Designing a minibinder for the Mos1 transposase HTH domain

The target is a Mos1 transposase HTH domain-containing protein from Neoptera, and the sequence shown may be just one domain of it. Its site combines helical surface with neighboring loops, and the binder is a 63-residue miniprotein that faces it with two helices.

Target sequence: MAAFEPNKVFLRGVLLHYFNMNKSAAESHRILKKVYGEHALAEQTCRKWFARFKSGDFDLGDKERPGPPKKFKDKELEELLEENSSQTLEELSSSLGVDLSTVGKHLKALGMIRKEGNWIPYELKAPRTKRSFASSKI

Starting binder: SEALEYYRALYRHVVRILDGFRERLRRAKGDERLQRILLKIIDVFEEERRALERLIEEEEAAQ

Structure prediction before any mutation:
């Protein structure tokens, strides 16, 4: 039964699921160990993730110390969009040599949204009402 | 076989968790940060679901 080797982020997602079900870190660890055996997250790792979830941090990735993003000028991004406004985040990421989250952050900073396959400036006329969900829980 | 039954149980478990995260995504309207987090989680679970699907197919073919 060792042919399936779970991804660490997947196991953290399972922990988040148990957190949302109001299980304890200790109970969640026992379930993981029963299902995944030696591949399960250690109990102290489960408690670490539960503490992060309790604080409202639901990002399951490894925390890297924030370094400066790879530098590119907003003009380079604007020129790519002028040339072809239908580019995906993946294509833009490749062209600029930065990761998807960096490109997404810069597009948001420029006020761009994706509509019908194109990046266009955000328009204020949309009759969207903000709905506040309890963001302390996923 | 034992392996096949195990993979099928795990597959069902993964699908149930995916349904939960997809429902939370629908409820996250207006919260773009939470939406990005949930989409990443869903992507990871979909990859694991597909990996399990392949293992199940291989075990069925070996039967």
């Amino acid at each position: 039964m060792a042919a399936f080797e779970p991804n660490k982020v997947f196991l953290r997602g399972v922990l988040l699921h148990y957190f949302n079900m109001n299980k304890s870190a200790a109970e969640s660890h026992r379930i993981l160990k029963k299902v995944y055996g030696e591949h399960a997250l250690a109990e102290q790792t489960c408690r670490k993730w539960f503490a992060r979830f309790k604080s409202g941090d639901f990002d399951l990735g490894d925390k890297e110390r924030p370094g400066p993003p790879k530098k590119f000028k907003d003009k380079e991004l604007e020129e790519l969009l002028e040339e072809n406004s239908s580019q995906t985040l993946e294509e833009l990421s490749s062209s600029l040599g930065v990761d998807l989250s960096t490109v997404g952050k810069h597009l948001k900073a420029l006020g761009m949204i994706r509509k019908e396959g194109n990046w266009i400036p955000y328009e204020l006329k949309a009759p969207r009402t903000k709905r506040s969900f309890a963001s302390s829980k996923i | 076989s034992e392996a096949l039954e195990y993979y099928r149980a795990l597959y069902r478990h993964v699908v149930r968790i995916l349904d939960g995260f997809r429902e939370r995504l629908r409820r996250a309207k207006g919260d773009e940060r939470l939406q990005r987090i949930l989409l990443k989680i869903i992507d990871v679970f979909e990859e694991e679901r597909r990996a399990l699907e392949r293992l199940i197919e291989e075990e069925e073919a070996a039967q």

Every complex here is a computer model, and every binding outcome is a prediction, not a measurement. Each step makes one or two swaps in the baseline, the best design so far, and is compared with it.

Problem: What does I37->R do in the binder's second helix?

Solution: The modelled interaction gets weaker, so the baseline stands. Binder I37 rests against target F58, whereas the arginine variant has no reliable docked arrangement. A long, charged side chain is probably a poor substitute for a compact hydrocarbon beside this ring.

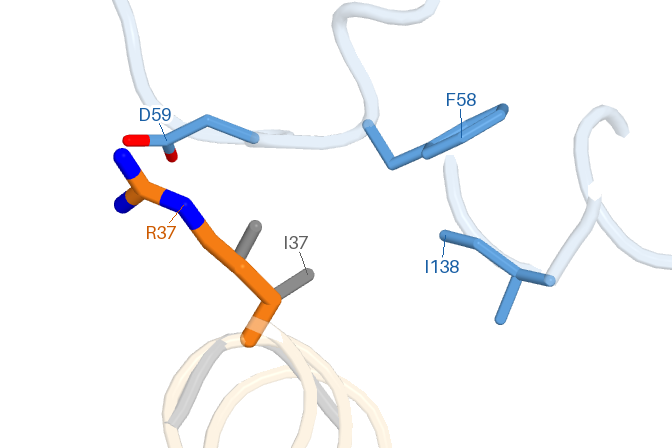
Binder swap I37->R near target F58, D59 and I138, with the old side chain gray, the new one orange and target residues blue. Each close-up shows one of several predicted models, with close polar atoms joined by dashes; the text goes by what most predictions agree on, which may be fewer bonds.

Problem: How does A51->K, farther along that helix, compare?

Solution: The calculation strongly favors it, and K51 enters the baseline. Alanine only grazes target F4, while lysine packs against it. Lysine's long hydrocarbon stem can lie along an aromatic ring with its charged tip in water, which may explain the gain.

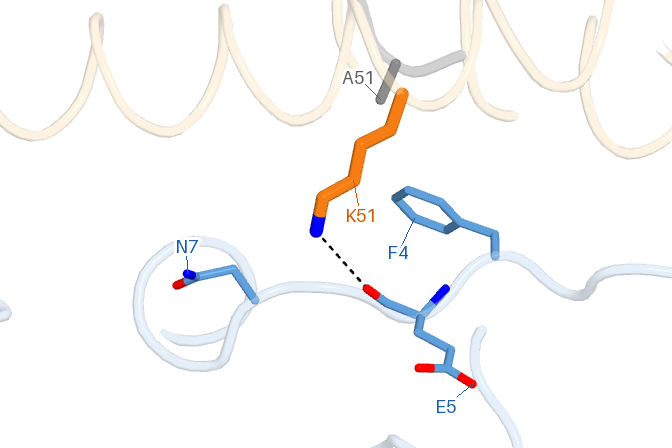
Binder swap A51->K beside target F4, E5 and N7.

Problem: What happens next door with L52->A?

Solution: The variant is inferior by the score and is set aside. Binder L52 also leans on target F4, but alanine keeps no steady contact. The binder shifts and its H13 gains a hydrogen bond to target Y36, apparently too little to repay the lost packing.

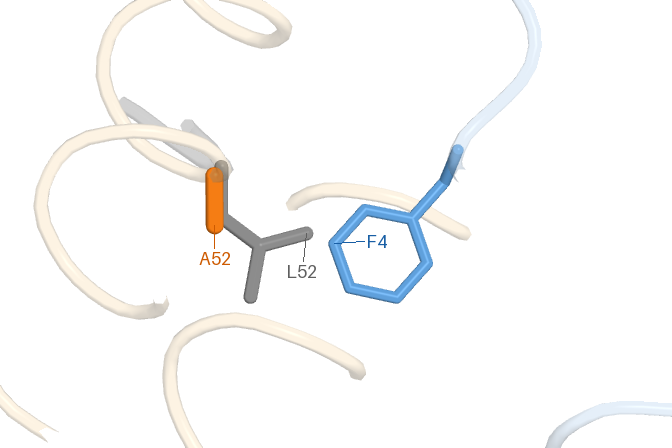
Binder swap L52->A beside target F4.

Problem: What comes of L10->F in the first helix, together with E32->D in the second?

Solution: The pair is predicted to destabilize the complex greatly and is dropped. Binder L10 packs against target F4 and Y36. Phenylalanine leaves F4 and meets target F10, V14, I31, L32, V35 and Y36, while neither acid at position 32 has a lasting contact.

In the shifted pose, binder Y6 and H13 gain contacts, but binder R24 loses target N20 and binder I37 loses target F58. The larger ring may improve its own surroundings at the expense of the overall fit, though neither swap is tested alone.

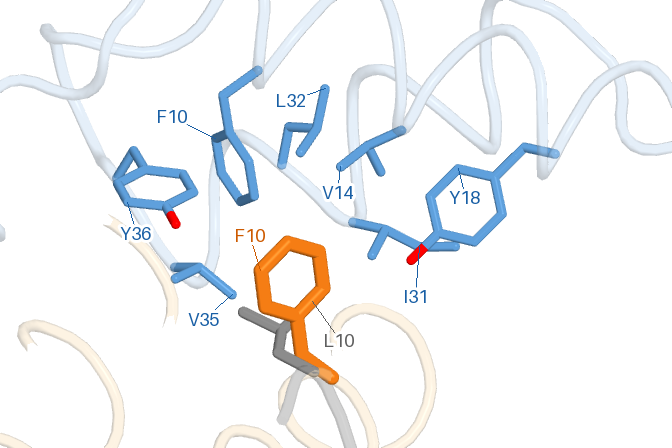
Binder swap L10->F among target F10, V14, Y18, I31, L32, V35 and Y36.

Problem: How do L39->V and F45->Y fare together in the second helix?

Solution: They are heavily disfavored by the calculation, and neither is kept. Binder L39 has no regular partner on the target, but F45 lies against target F10, G13 and V14. The variant cannot be placed with confidence. Tyrosine's hydroxyl may be unwelcome in that nonpolar patch, although the valine could also contribute.

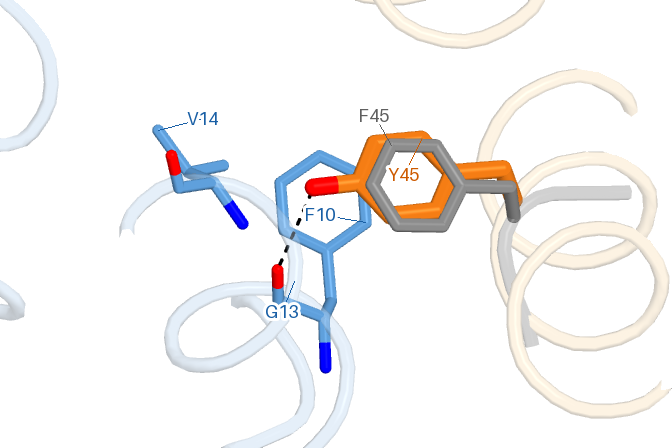
Binder swap F45->Y near target F10, G13 and V14.

Problem: What follows from Y6->L and Y7->E, early in the first helix?

Solution: The modelled interaction gets much weaker, leaving the baseline unchanged. Binder Y6 hydrogen-bonds to the backbone of target V35, which leucine cannot do. Binder Y7 brushes target A2, A3 and F4, while glutamate only skims target M1 in a shifted pose. The lost bond, a charge near nonpolar residues, or both could be responsible.

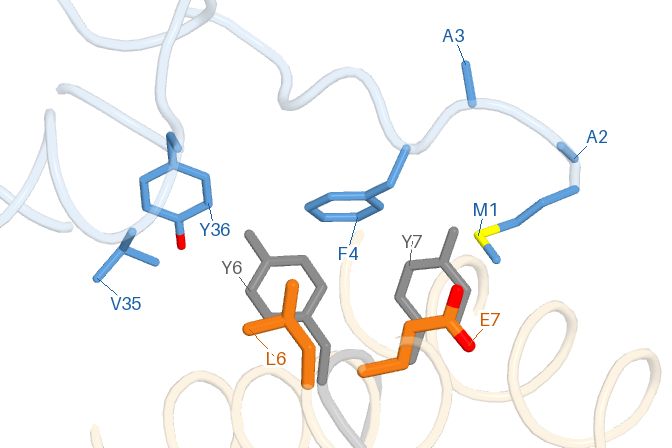
Binder swaps Y6->L and Y7->E near target M1, A2, A3, F4, V35 and Y36.

Problem: What is the effect of F45->L alone?

Solution: It is far inferior by the score and is discarded. The phenylalanine covers target F10, G13 and V14, and with leucine no dependable pose emerges. Glycine has no side chain, so target G13 plausibly leaves room that a broad, flat ring fills better than leucine does.

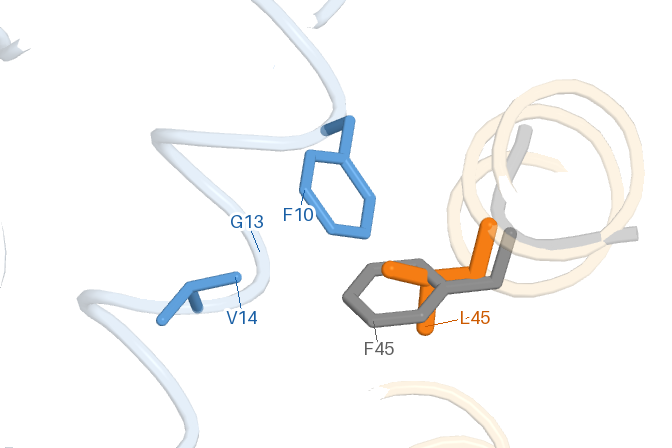
Binder swap F45->L near target F10, G13 and V14.

Problem: Where do Y6->Q and Y7->F lead?

Solution: This pair is predicted to stabilize the complex, and both join the baseline. Q6 gives up the bond to target V35 and has no steady contact, but F7 packs on target A3 and F4, which tyrosine only brushed. The pose moves, and binder H13 gains a hydrogen bond to target Y36.

The bond from position 6 thus looks dispensable. A nonpolar residue at position 7 may suit this loop, but the credit belongs to the pair.

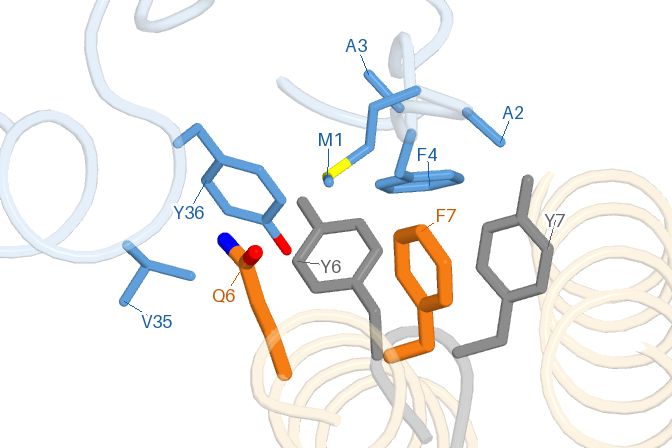
Binder swaps Y7->F and Y6->Q near target M1, A2, A3, F4, V35 and Y36.

Problem: How does the first helix respond to V14->Y?

Solution: The calculation disfavors it sharply, so valine stays. Binder V14 sits against target F10, and the tyrosine variant finds no trustworthy placement. The space there probably fits a small branched side chain but not a large ring.

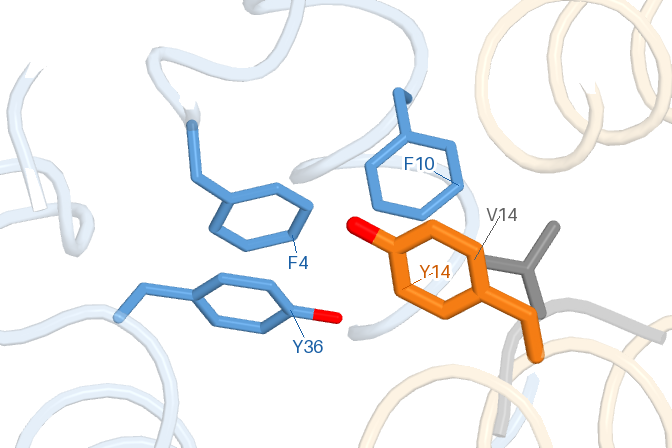
Binder swap V14->Y near target F4, F10 and Y36.

Problem: What does L10->Q do one turn earlier?

Solution: The modelled interaction gets stronger, and Q10 is carried forward. Glutamine keeps leucine's packing on target F4 and Y36 and adds a hydrogen bond to the backbone of target V35. As the pose adjusts, binder H13 gains a hydrogen bond to target Y18 and packs against target V35 and Y36. Glutamine seems to offer both a stem for packing and an amide that reaches a polar partner.

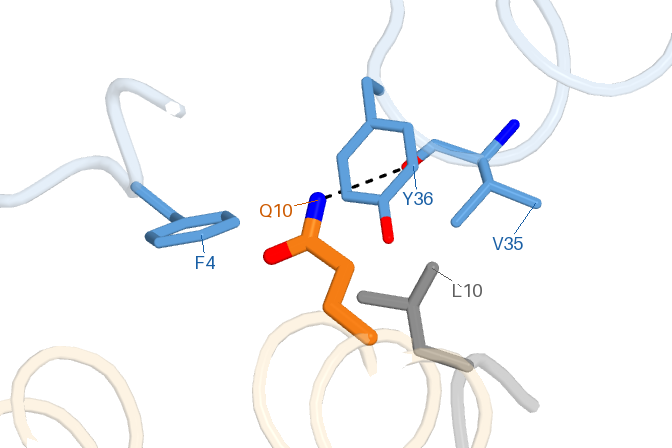
Binder swap L10->Q beside target F4, V35 and Y36.

Problem: What about F7->L with R24->H, toward opposite ends of the first helix?

Solution: The result is about level by the score, and the baseline is retained. Binder F7 packs against target A2, A3 and F4, while leucine only grazes A2 and F4. Histidine likewise loosens arginine's contact with target N20. These outlying contacts appear to tolerate some thinning.

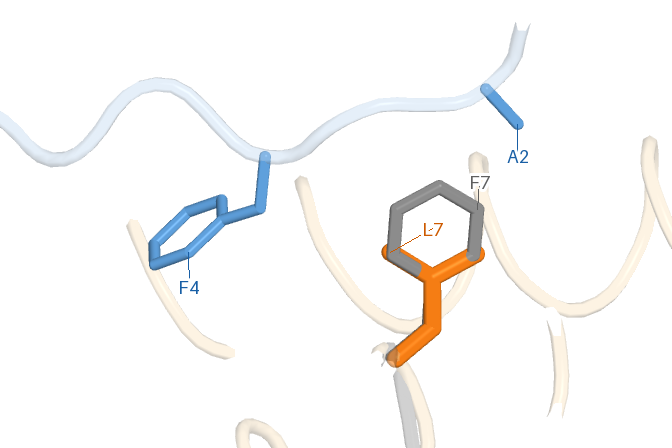
Binder swap F7->L beside target A2 and F4.

Problem: What happens when F7->M accompanies V14->Y?

Solution: A large destabilization is predicted, and both swaps are left behind. The baseline has binder F7 on target A2, A3 and F4 and binder V14 on target F10, but the variant has no convincing pose. V14->Y behaves this way alone, so little can be learned about methionine.

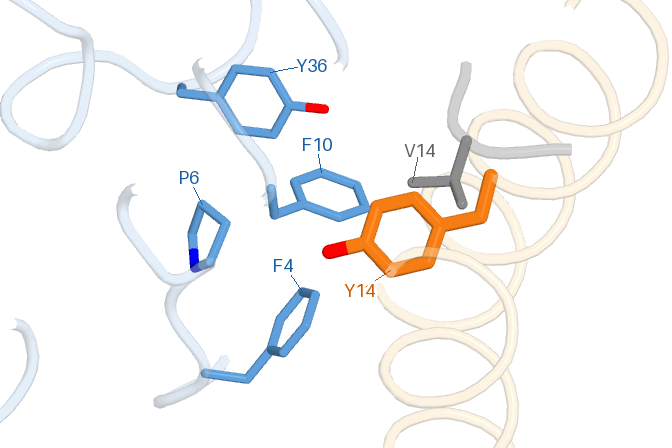
Binder swap V14->Y near target F4, P6, F10 and Y36.

Problem: How does F45->L fare when combined with L52->F?

Solution: The variant is far inferior by the score and is not adopted. Binder F45 normally covers target F10, G13 and V14, and L52 meets target F4, but this design cannot be docked reliably. A ring at position 52 does not make up for the one removed from 45, and its own effect remains unknown.

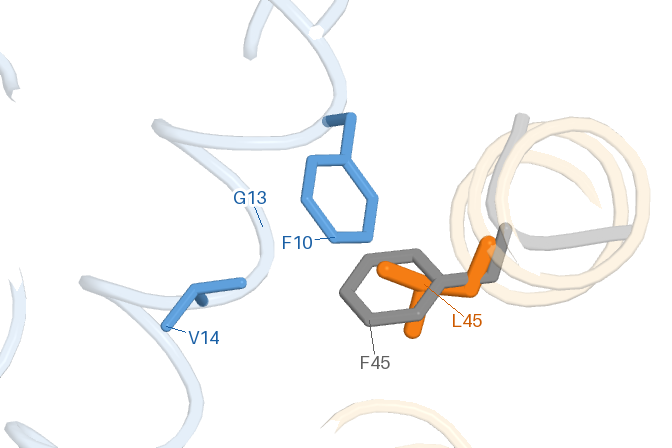
Binder swap F45->L near target F10, G13 and V14.

Problem: What results from Q10->R in the first helix and R33->N in the second?

Solution: The modelled interaction becomes much weaker, so the baseline holds. Arginine still packs on target Y36, but hydrogen-bonds to the backbone of target F4 instead of V35. Position 33 loses its faint touch on target G56.

With the pose displaced, binder F7 leaves target A3, and binder E48 loses its packing and backbone hydrogen bond with target N7. Arginine may be too long to preserve glutamine's geometry, though the second swap clouds the cause.

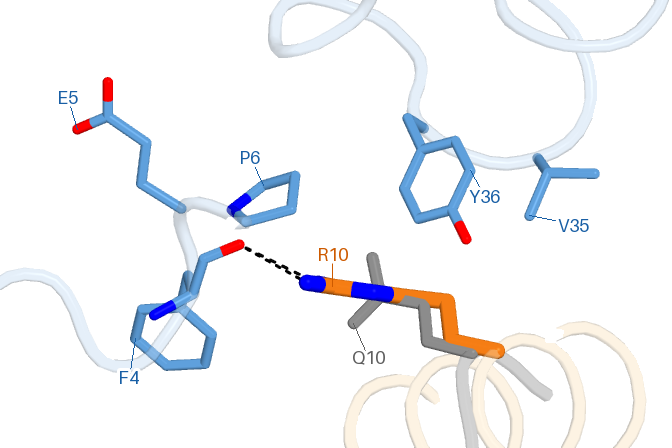
Binder swap Q10->R near target F4, E5, P6, V35 and Y36.

Problem: What is the outcome of I17->V in the first helix with L55->E in the second?

Solution: The calculation strongly disfavors the pair, and neither survives. Binder I17 spans target V14 and H17, whereas the shorter valine reaches only H17. Binder L55 packs on target F4, but glutamate makes no lasting contact, and the pose shifts. Either loss of nonpolar packing could matter.

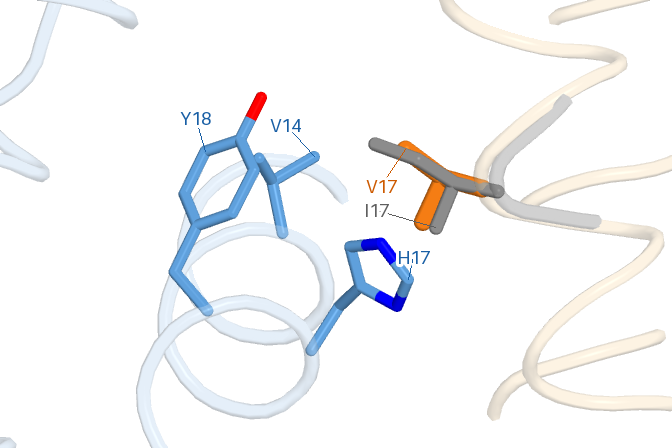
Binder swap I17->V beside target V14, H17 and Y18.

Problem: What does L52->E do by itself?

Solution: It is predicted to destabilize the complex greatly, and leucine remains. Glutamate loses the contact with target F4. The binder moves, its F7 comes off target A3 and F4, and its Q10 loses the bond to target V35. Together with the alanine result, this suggests that position 52 needs nonpolar bulk against target F4.

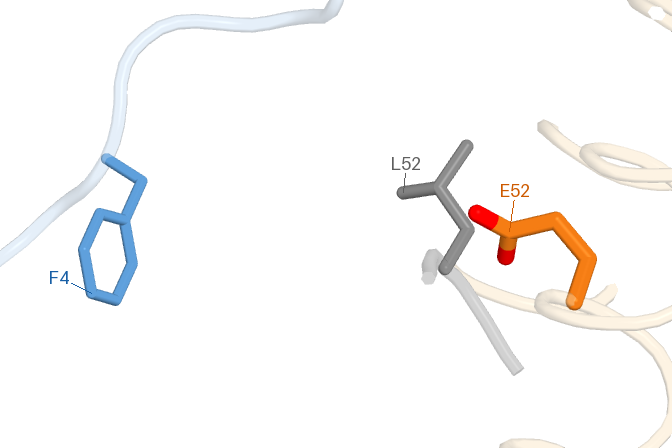
Binder swap L52->E beside target F4.

Problem: How does H13->K play out in the first helix?

Solution: It is much inferior by the score and is passed over. Binder H13 packs against target V14, V35 and Y36 and hydrogen-bonds to target Y18 and Y36, while lysine merely brushes V35. Binder Q10 also loses its hold on target V35 and Y36, and binder E48 stops packing on target N7. Histidine's compact ring, with two nitrogens, probably bridges the tyrosines in a way a flexible chain cannot.

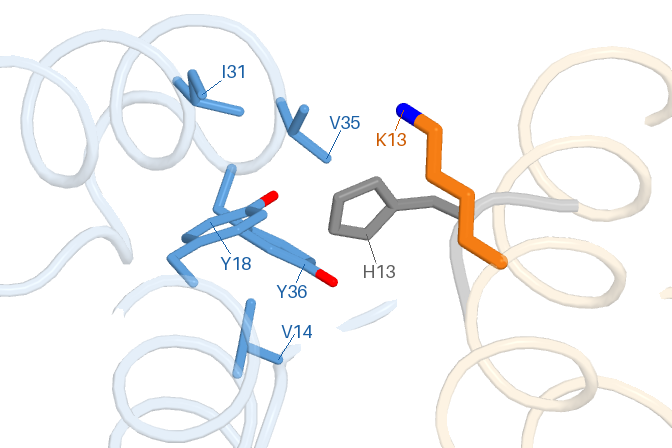
Binder swap H13->K among target V14, Y18, I31, V35 and Y36.

Problem: What changes with Q10->T?

Solution: The modelled interaction gets weaker, and glutamine is kept. Threonine still meets target F4 but loses target Y36 and the bond to V35. In the shifted pose, binder H13 also parts from both of those residues. Threonine is polar but seems too short to take glutamine's place.

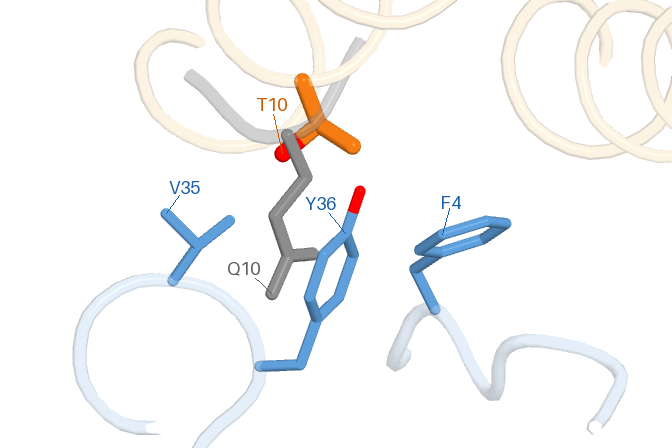
Binder swap Q10->T beside target F4, V35 and Y36.

The best design overall carries Y6->Q, Y7->F, L10->Q and A51->K. It is predicted to bind far better than the starting design, and its interface is modelled with confidence.

Final binder: SEALEQFRAQYRHVVRILDGFRERLRRAKGDERLQRILLKIIDVFEEERRKLERLIEEEEAAQ

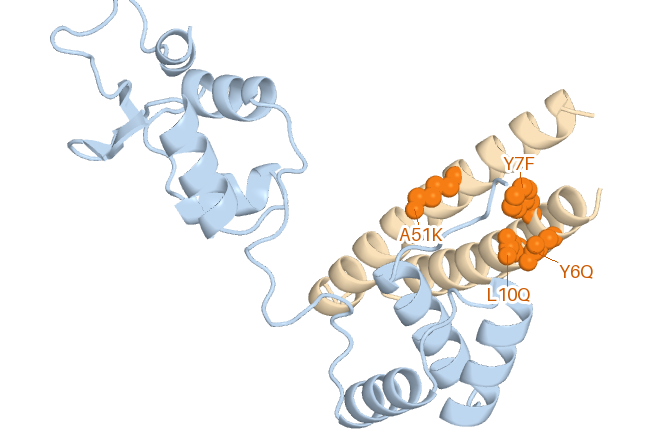
The whole final complex, with the target pale blue, the binder pale orange and the side chains that differ from the start as orange spheres.

For this target, the predictions favor a snug nonpolar center, with binder F45 over target F10, G13 and V14, a small binder V14 against target F10, and binder I37 on target F58. They also favor surrounding target F4 with hydrocarbon from binder L52 and the stem of K51. Binder L55, F7 and I17 add packing, but are changed only in paired swaps, while F21, I41, V44 and E48 make contacts that no swap tests directly.

Beside that center, the predictions favor polar groups with the right reach: binder Q10 for the backbone of target V35, and binder H13 for target Y18 and Y36. Positions 6, 7 and 24 seem to allow some variation. The calculations argue against tyrosine at binder position 14, leucine at 45, arginine at 37, alanine or glutamate at 52, lysine at 13 and threonine at 10.